# Mutating a minibinder against a MaoC/PaaZ domain protein

The target is a MaoC/PaaZ C-terminal domain-containing protein from Fredinandcohnia.

Target sequence: MQWSEFEIDQELKPLVKPPIEKVHLVQYAGASGDFNLIHTDEETAKNAGLPGVIAHGMLSVGYIGQLLTNLAGNKGFVSNLNVRFTGMVFPGDVVTCRAKVVAKDEVNRTVVFKISSETPEKQVITGDATITFYHE

Starting binder: MLIELKDNGKVAAYAFETEDGALALIPTKKKDKEGKDKVALFKVDEKEDPVLLLLGTLDKGTVTMKAPKEQKKLTISEALEVVESF

Modelled complex:
């Protein structure tokens, strides 16, 4: 999208990911090098006080990265991302990522988004991001 | 799915890709000078070198990332060095 196509308070089309599977958690552990067993071993997760294995938080940040890079296309780049984890993702969960325009700056050609991700049960990530747009 | 990232014909790292085309590699084994985990987000493709999108830190459930100074394709060796030197 072009910088001029964004409007304050606009809610962009959400990114809805396929249900997370345990195999995805194992694959992500391998890719990230984060082998904390709370992500892959049910007994370790339960002994740590969790109801079961959970996805890595950074996996969900990757989904937000996908949403933002799709919004920028070849017209800009994600220049800033600030998020906080607010919940856990379990196998079988569908993660939905959302973006809402909260500010624009014509001089710097930026758009600031309030961003979140959620499962049907709860919010998982909240924060903000900035896309900087190239001159047309 | 896992994508092999090769350097000189040898696997140097792995990336995670979803079926709908989202690609991210987020190496989290390193810490900055303040003890915060270093994080990076890459766009990866089996046929092309990874593209570094964002660099930052993870500390106590908070992730702060910004774009690198230059938006360019990196070899896998260059991408790993960025993570090391970040």

All structures and effects on binding described here are computed predictions, not measurements.

## Trial 1: L58→R

Binder L58, on the fifth strand, rests against target M58 and F85. The L58→R variant is predicted to be about as able to bind as the starting design, which remains the running best. The arginine keeps the F85 contact but loses M58. Its long aliphatic stem may partly stand in for leucine.

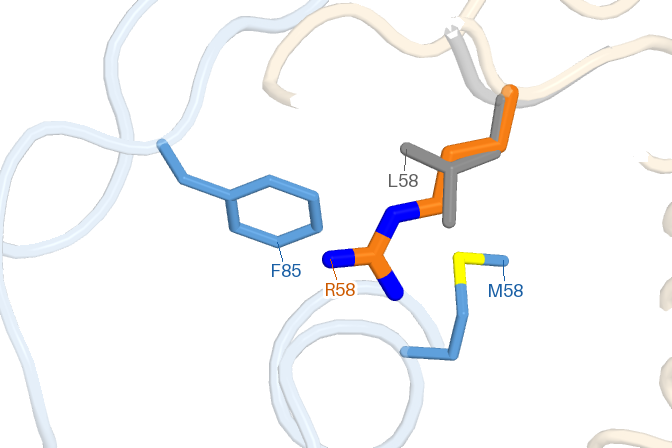
Binder L58→R beside target M58 and F85, with the old side chain gray, the new one orange and target residues blue. The close-ups each come from a single predicted structure, whose polar contacts are dashed; some don't hold up in repeat predictions, and the text doesn't count them.

## Trial 2: P27→Q and K29→P

Binder P27, on the third strand, grazes target S32, and loop residue K29 grazes target G33. The bottom line on this pair is improved predicted binding, and it becomes the running best.

The new glutamine hydrogen-bonds to target Y28 and packs against S32, while the new proline only brushes S32. Binder Y14 also shifts from target A31 to Q27, Y28 and L59. An amide able to reach the tyrosine is a plausible source of the gain, but neither mutation is tested alone.

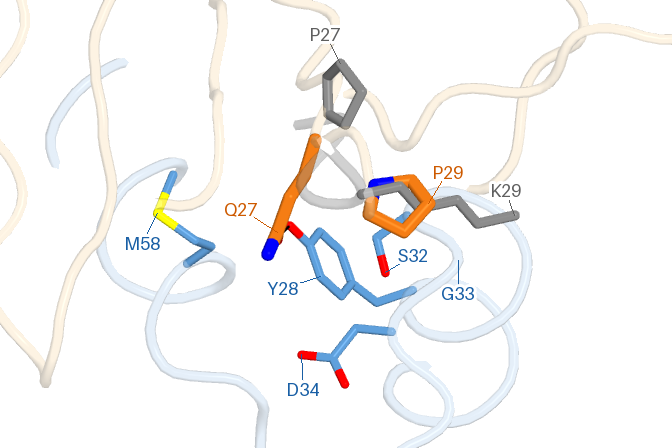
Binder P27→Q and K29→P with target Y28, S32, G33, D34 and M58.

## Trial 3: V39→F and G61→Q

Binder V39, on the fourth strand, contacts target M58, and loop residue G61 forms a backbone hydrogen bond with target F85. Modelled binding after these mutations remains comparable, so the running best stands.

Both interactions survive, and the glutamine adds packing on F85. However, the binder loses its hydrogen bond from Q27 to target Y28, along with the contacts of L54 with target L81 and L58 with target M58. Gains and losses may cancel.

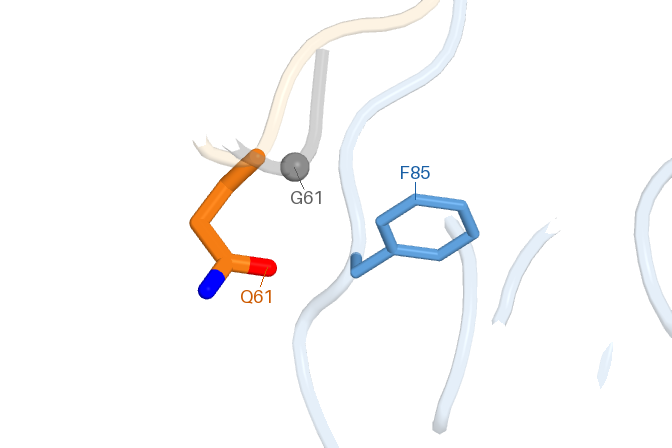
Binder G61→Q beside target F85.

## Trial 4: F16→W and K66→L

Binder F16, on the second strand, lies against target L59, G62 and Y63. Binder K66, on the sixth, only skims target S79 and N80. This variant is expected to be less able to bind and is dropped.

The tryptophan touches the same residues, the leucine packs on target N80, and binder L23 gains target Q66. Binder E19, though, loses its packing and backbone hydrogen bond with target N70. The larger ring may displace that nearby loop, although the leucine could also contribute.

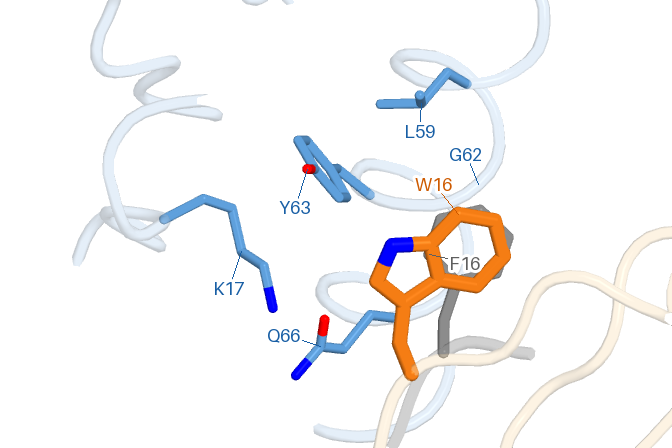
Binder F16→W with target K17, L59, G62, Y63 and Q66.

## Trial 5: T64→N and Q71→R

Binder T64, on the sixth strand, lightly touches target L81 and N82, and loop residue Q71 leans on target F77. The predicted result is essentially unaffected binding, and neither mutation is kept. Both new residues repeat the old contacts. Like glutamine, arginine has methylene groups that can probably lie along the aromatic ring.

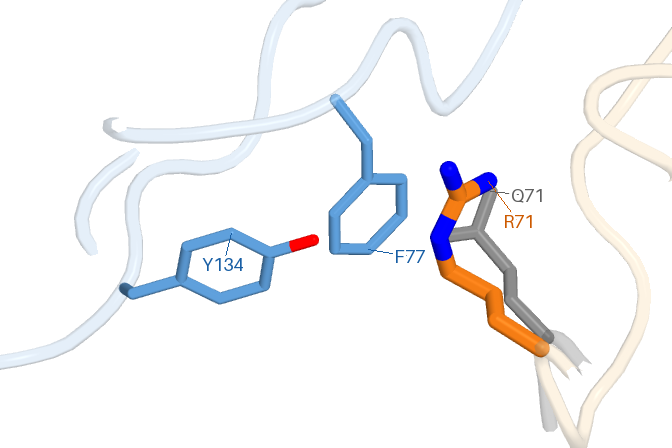
Binder Q71→R with target F77 and Y134.

## Trial 6: L54→F and L58→V

Both leucines lie on the binder's fifth strand, L54 against target V78, S79 and L81, and L58 against target M58 and F85. Computed binding deteriorates sharply, and the pair is discarded.

The phenylalanine retains only V78, and the valine hardly reaches M58. Binder T64 gains a hydrogen bond to target N82, but Y14 loses target L59 and E19 loses target N70. A ring may fit poorly at 54 while valine falls short at 58, suggesting that shape matters as well as hydrophobicity.

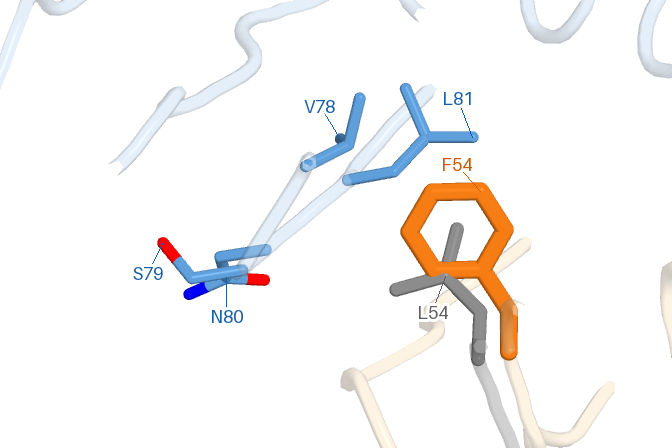
Binder L54→F with target V78, S79, N80 and L81.

## Trial 7: Y14→F and V63→S

Binder Y14, on the second strand, contacts target Q27, Y28 and L59. Binder V63, on the sixth, nestles among target M58, V61, V83 and F85 and pairs its backbone with V83. The variant is predicted to be less able to bind and is not carried forward.

The serine keeps the backbone bond but none of the packing, and the phenylalanine touches only target A31. Binder F16 gains target Y28, while binder Q27 loses its hydrogen bond to it. A small polar residue in a hydrophobic pocket is the likelier cost, though the two effects are not separated.

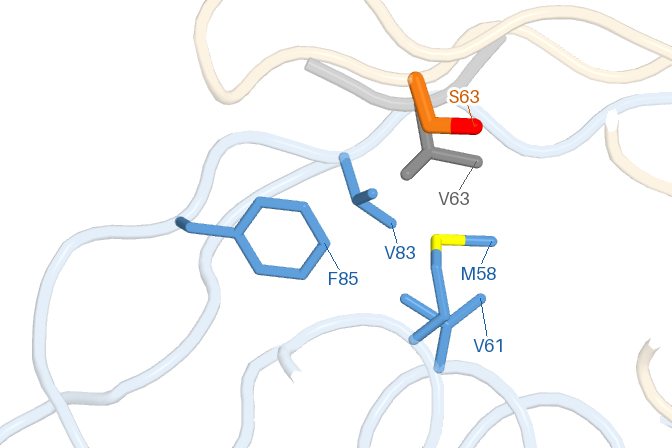
Binder V63→S with target M58, V61, V83 and F85.

## Trial 8: L54→R

Binder L54 covers target V78, S79 and L81. The bottom line on L54→R is much poorer predicted binding, so the leucine stays. No reliable bound arrangement emerges, leaving no new contacts to examine. A long, charged side chain probably cannot be accommodated against this largely nonpolar stretch of target strand.

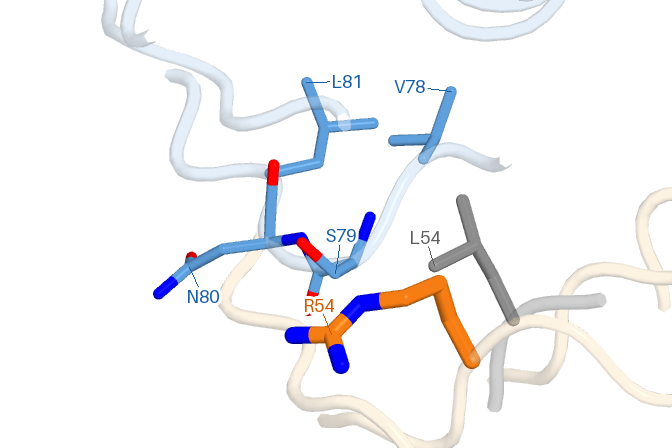
Binder L54→R with target V78, S79, N80 and L81.

## Trial 9: L54→H and M65→K

Binder L54 and M65 both pack on target L81. L54 also touches V78 and S79, while M65, on the sixth strand, pairs its backbone with L81. Modelled binding deteriorates severely, and the running best is unchanged.

The binder's placement is too uncertain to assign contacts. Both mutations bring polar groups to a hydrophobic patch, which plausibly disrupts it. Every variant lacking L54 has fared badly, so the lysine's share is unclear.

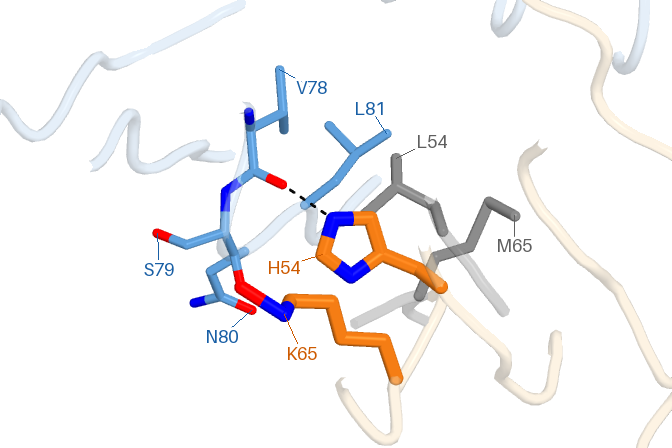
Binder L54→H and M65→K with target V78, S79, N80 and L81.

## Trial 10: T28→S and L41→F

Neither binder T28, in a loop, nor L41, on the fourth strand, makes consistent contact with the target. This variant is expected to be better able to bind and becomes the running best.

The serine still has no stable contact, but the phenylalanine reaches target V61 and G62, while binder L23 loses target T69. Glycine leaves room on a helix surface, and the ring seems to fill space that leucine could not. That makes L41→F the likelier contributor, though it is not isolated.

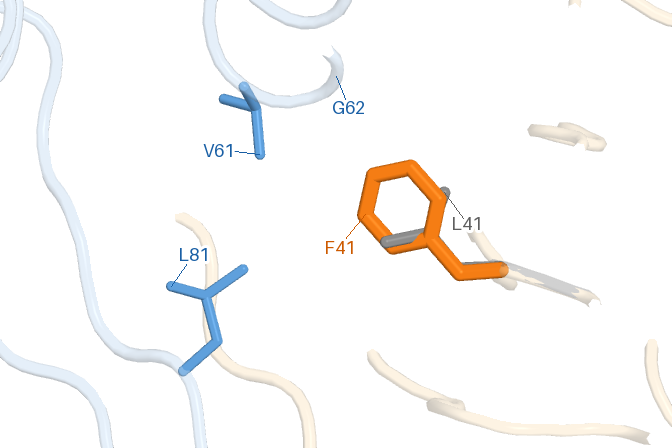
Binder L41→F with target V61, G62 and L81.

## Trial 11: Y14→I

Binder Y14 sits against target Q27, Y28 and L59. The predicted result of Y14→I is improved binding, and the isoleucine joins the running best.

It packs on target Y28 and A31. Binder M1 gains target V23 and Q27, and binder L2 trades target A31 for H24, while binder L54 loses target L81. The smaller side chain may let the binder's N-terminus settle along this helix. Reaching A31 is probably not the whole explanation, since phenylalanine also does so in trial 7.

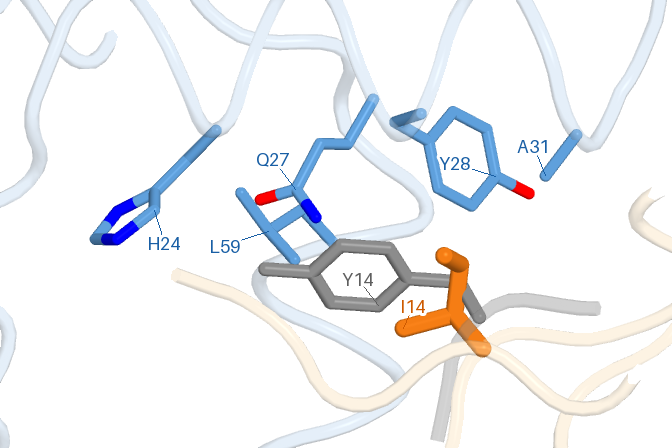
Binder Y14→I with target H24, Q27, Y28, A31 and L59.

## Trial 12: E4→P and K66→Q

Binder E4, on the first strand, hydrogen-bonds to target Q27, and binder K66 brushes target S79 and N80. Computed binding deteriorates, so both mutations are dropped.

The proline touches target Q27 without the hydrogen bond. Binder M1 loses target V23 and Q27, and L2 loses its backbone bond to target Q27, although K43 gains target T69. The glutamine stays as peripheral as the lysine. Proline's constrained backbone and lack of a polar side chain probably unsettle the N-terminus.

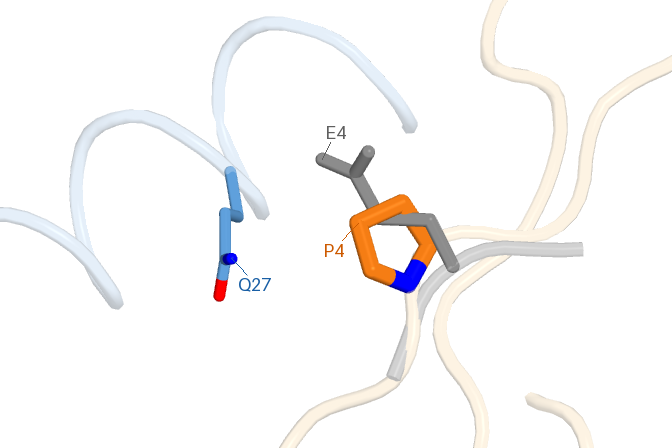
Binder E4→P beside target Q27.

## Trial 13: E17→K and K66→W

Binder E17, on the second strand, hydrogen-bonds through its backbone to target Q66, while binder K66 makes only glancing contact with target S79 and N80. The variant is predicted to be about as able to bind, and the running best stands.

The backbone bond survives the charge reversal, as it needs no particular side chain, and the tryptophan remains marginal. Binder M65 gains a backbone bond to target N80, while A67 loses packing on target F77. This tolerance hints that the partner mutations, rather than position 66, drive the losses in trials 4 and 12.

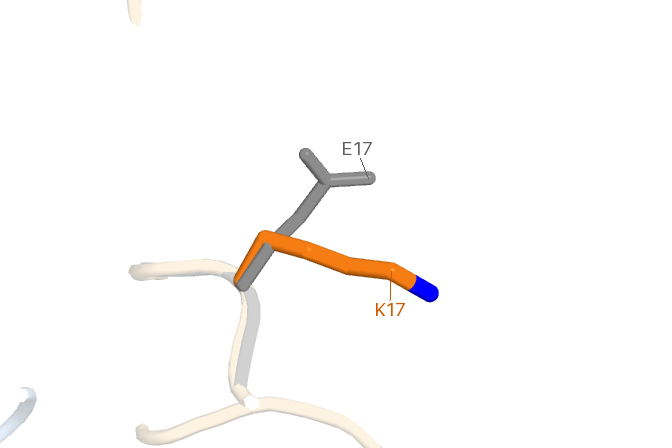
Binder E17→K, with no target residue near enough to be drawn.

## Trial 14: T64→E

Binder T64 just grazes target L81 and N82. The bottom line on T64→E is little change in predicted binding, and it is not adopted. The glutamate touches the same residues just as lightly, and binder L54 regains target L81. Strand side chains alternate in direction, so position 64 probably faces away from the surface occupied by binder V63 and M65.

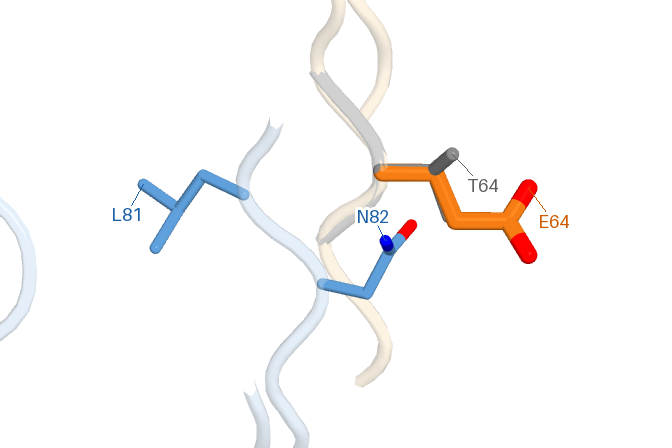
Binder T64→E with target L81 and N82.

## Trial 15: Q27→T and Q71→I

Binder Q27 hydrogen-bonds to target Y28 and packs on S32, while binder Q71 rests on target F77. Modelled binding deteriorates greatly, and the running best keeps both glutamines.

The threonine bonds to the backbone of target S32 instead, and the isoleucine leaves F77, just brushing target Y134. Binder L54 regains target L81, but M1 loses target V23 and Q27, and L2 loses its backbone bond to the latter. Both replacements are β-branched and may lack the necessary reach. The Y28 bond alone is unlikely to explain the drop, since trial 3 loses it without evident cost.

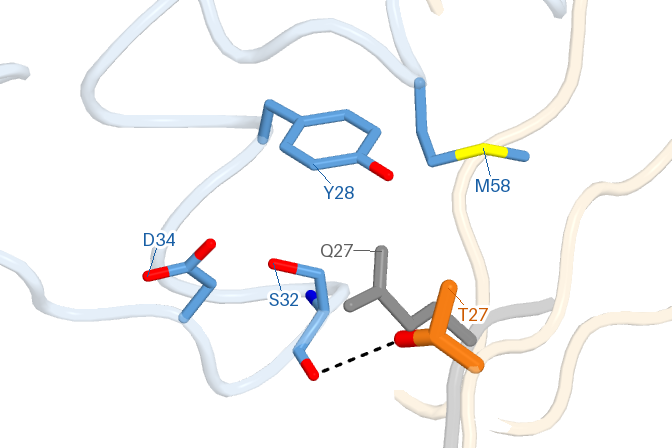
Binder Q27→T with target Y28, S32, D34 and M58.

## Trial 16: L5→I and D20→N

Binder L5, on the first strand, has no lasting target contact, and loop residue D20 lightly touches target G73 and N74. The variant is expected to be just about as able to bind and is not kept. The contacts are unchanged, which fits conservative substitutions outside the core of the interface.

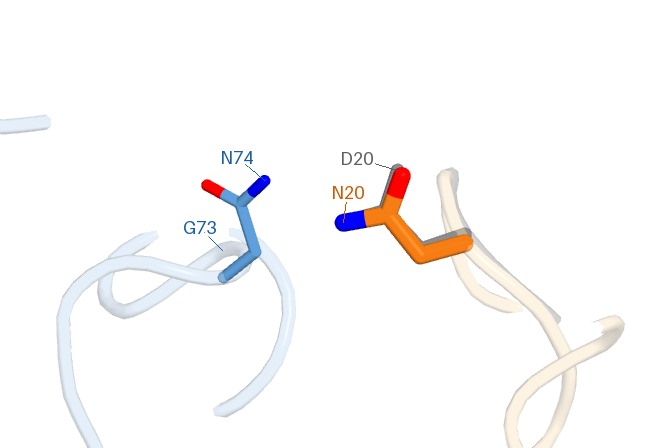
Binder D20→N with target G73 and N74.

## The final design

The best design comes from trial 11 and carries Y14→I, P27→Q, T28→S, K29→P and L41→F. It is predicted to bind far better than the starting design, with a confidently modelled interface.

Final binder: MLIELKDNGKVAAIAFETEDGALALIQSPKKDKEGKDKVAFFKVDEKEDPVLLLLGTLDKGTVTMKAPKEQKKLTISEALEVVESF

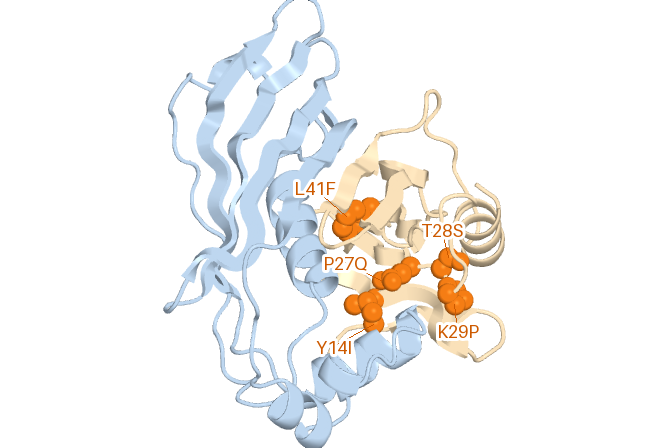
The final complex, with the target pale blue, the binder pale orange and side chains that differ from the start as orange spheres.

## What this target wants

The predictions favor a binder that pairs backbones with the target's exposed strand, through binder G61, V63, M65 and A67 against target F85, V83, L81 and S79. Hydrophobic side chains support this pairing. Leucine at binder position 54 has the clearest evidence, while L58, V63 and M65 pack alongside, although 58 tolerates arginine.

Against the target's helices, the models favor phenylalanine at binder positions 16 and 41, flanking target G62, and a compact isoleucine at 14 on target Y28 and A31. The best design also has a glutamine at 27 that reaches target Y28, and an N-terminus held against target Q27 by binder M1, L2 and E4. Binder positions 5, 17, 20, 64 and 66 appear more permissive.

Above all, the predictions argue against arginine at binder position 54, and probably rings there too. On evidence from paired mutations only, they also disfavor serine at 63, proline at 4, tryptophan at 16, and β-branched residues at 27 and 71 together.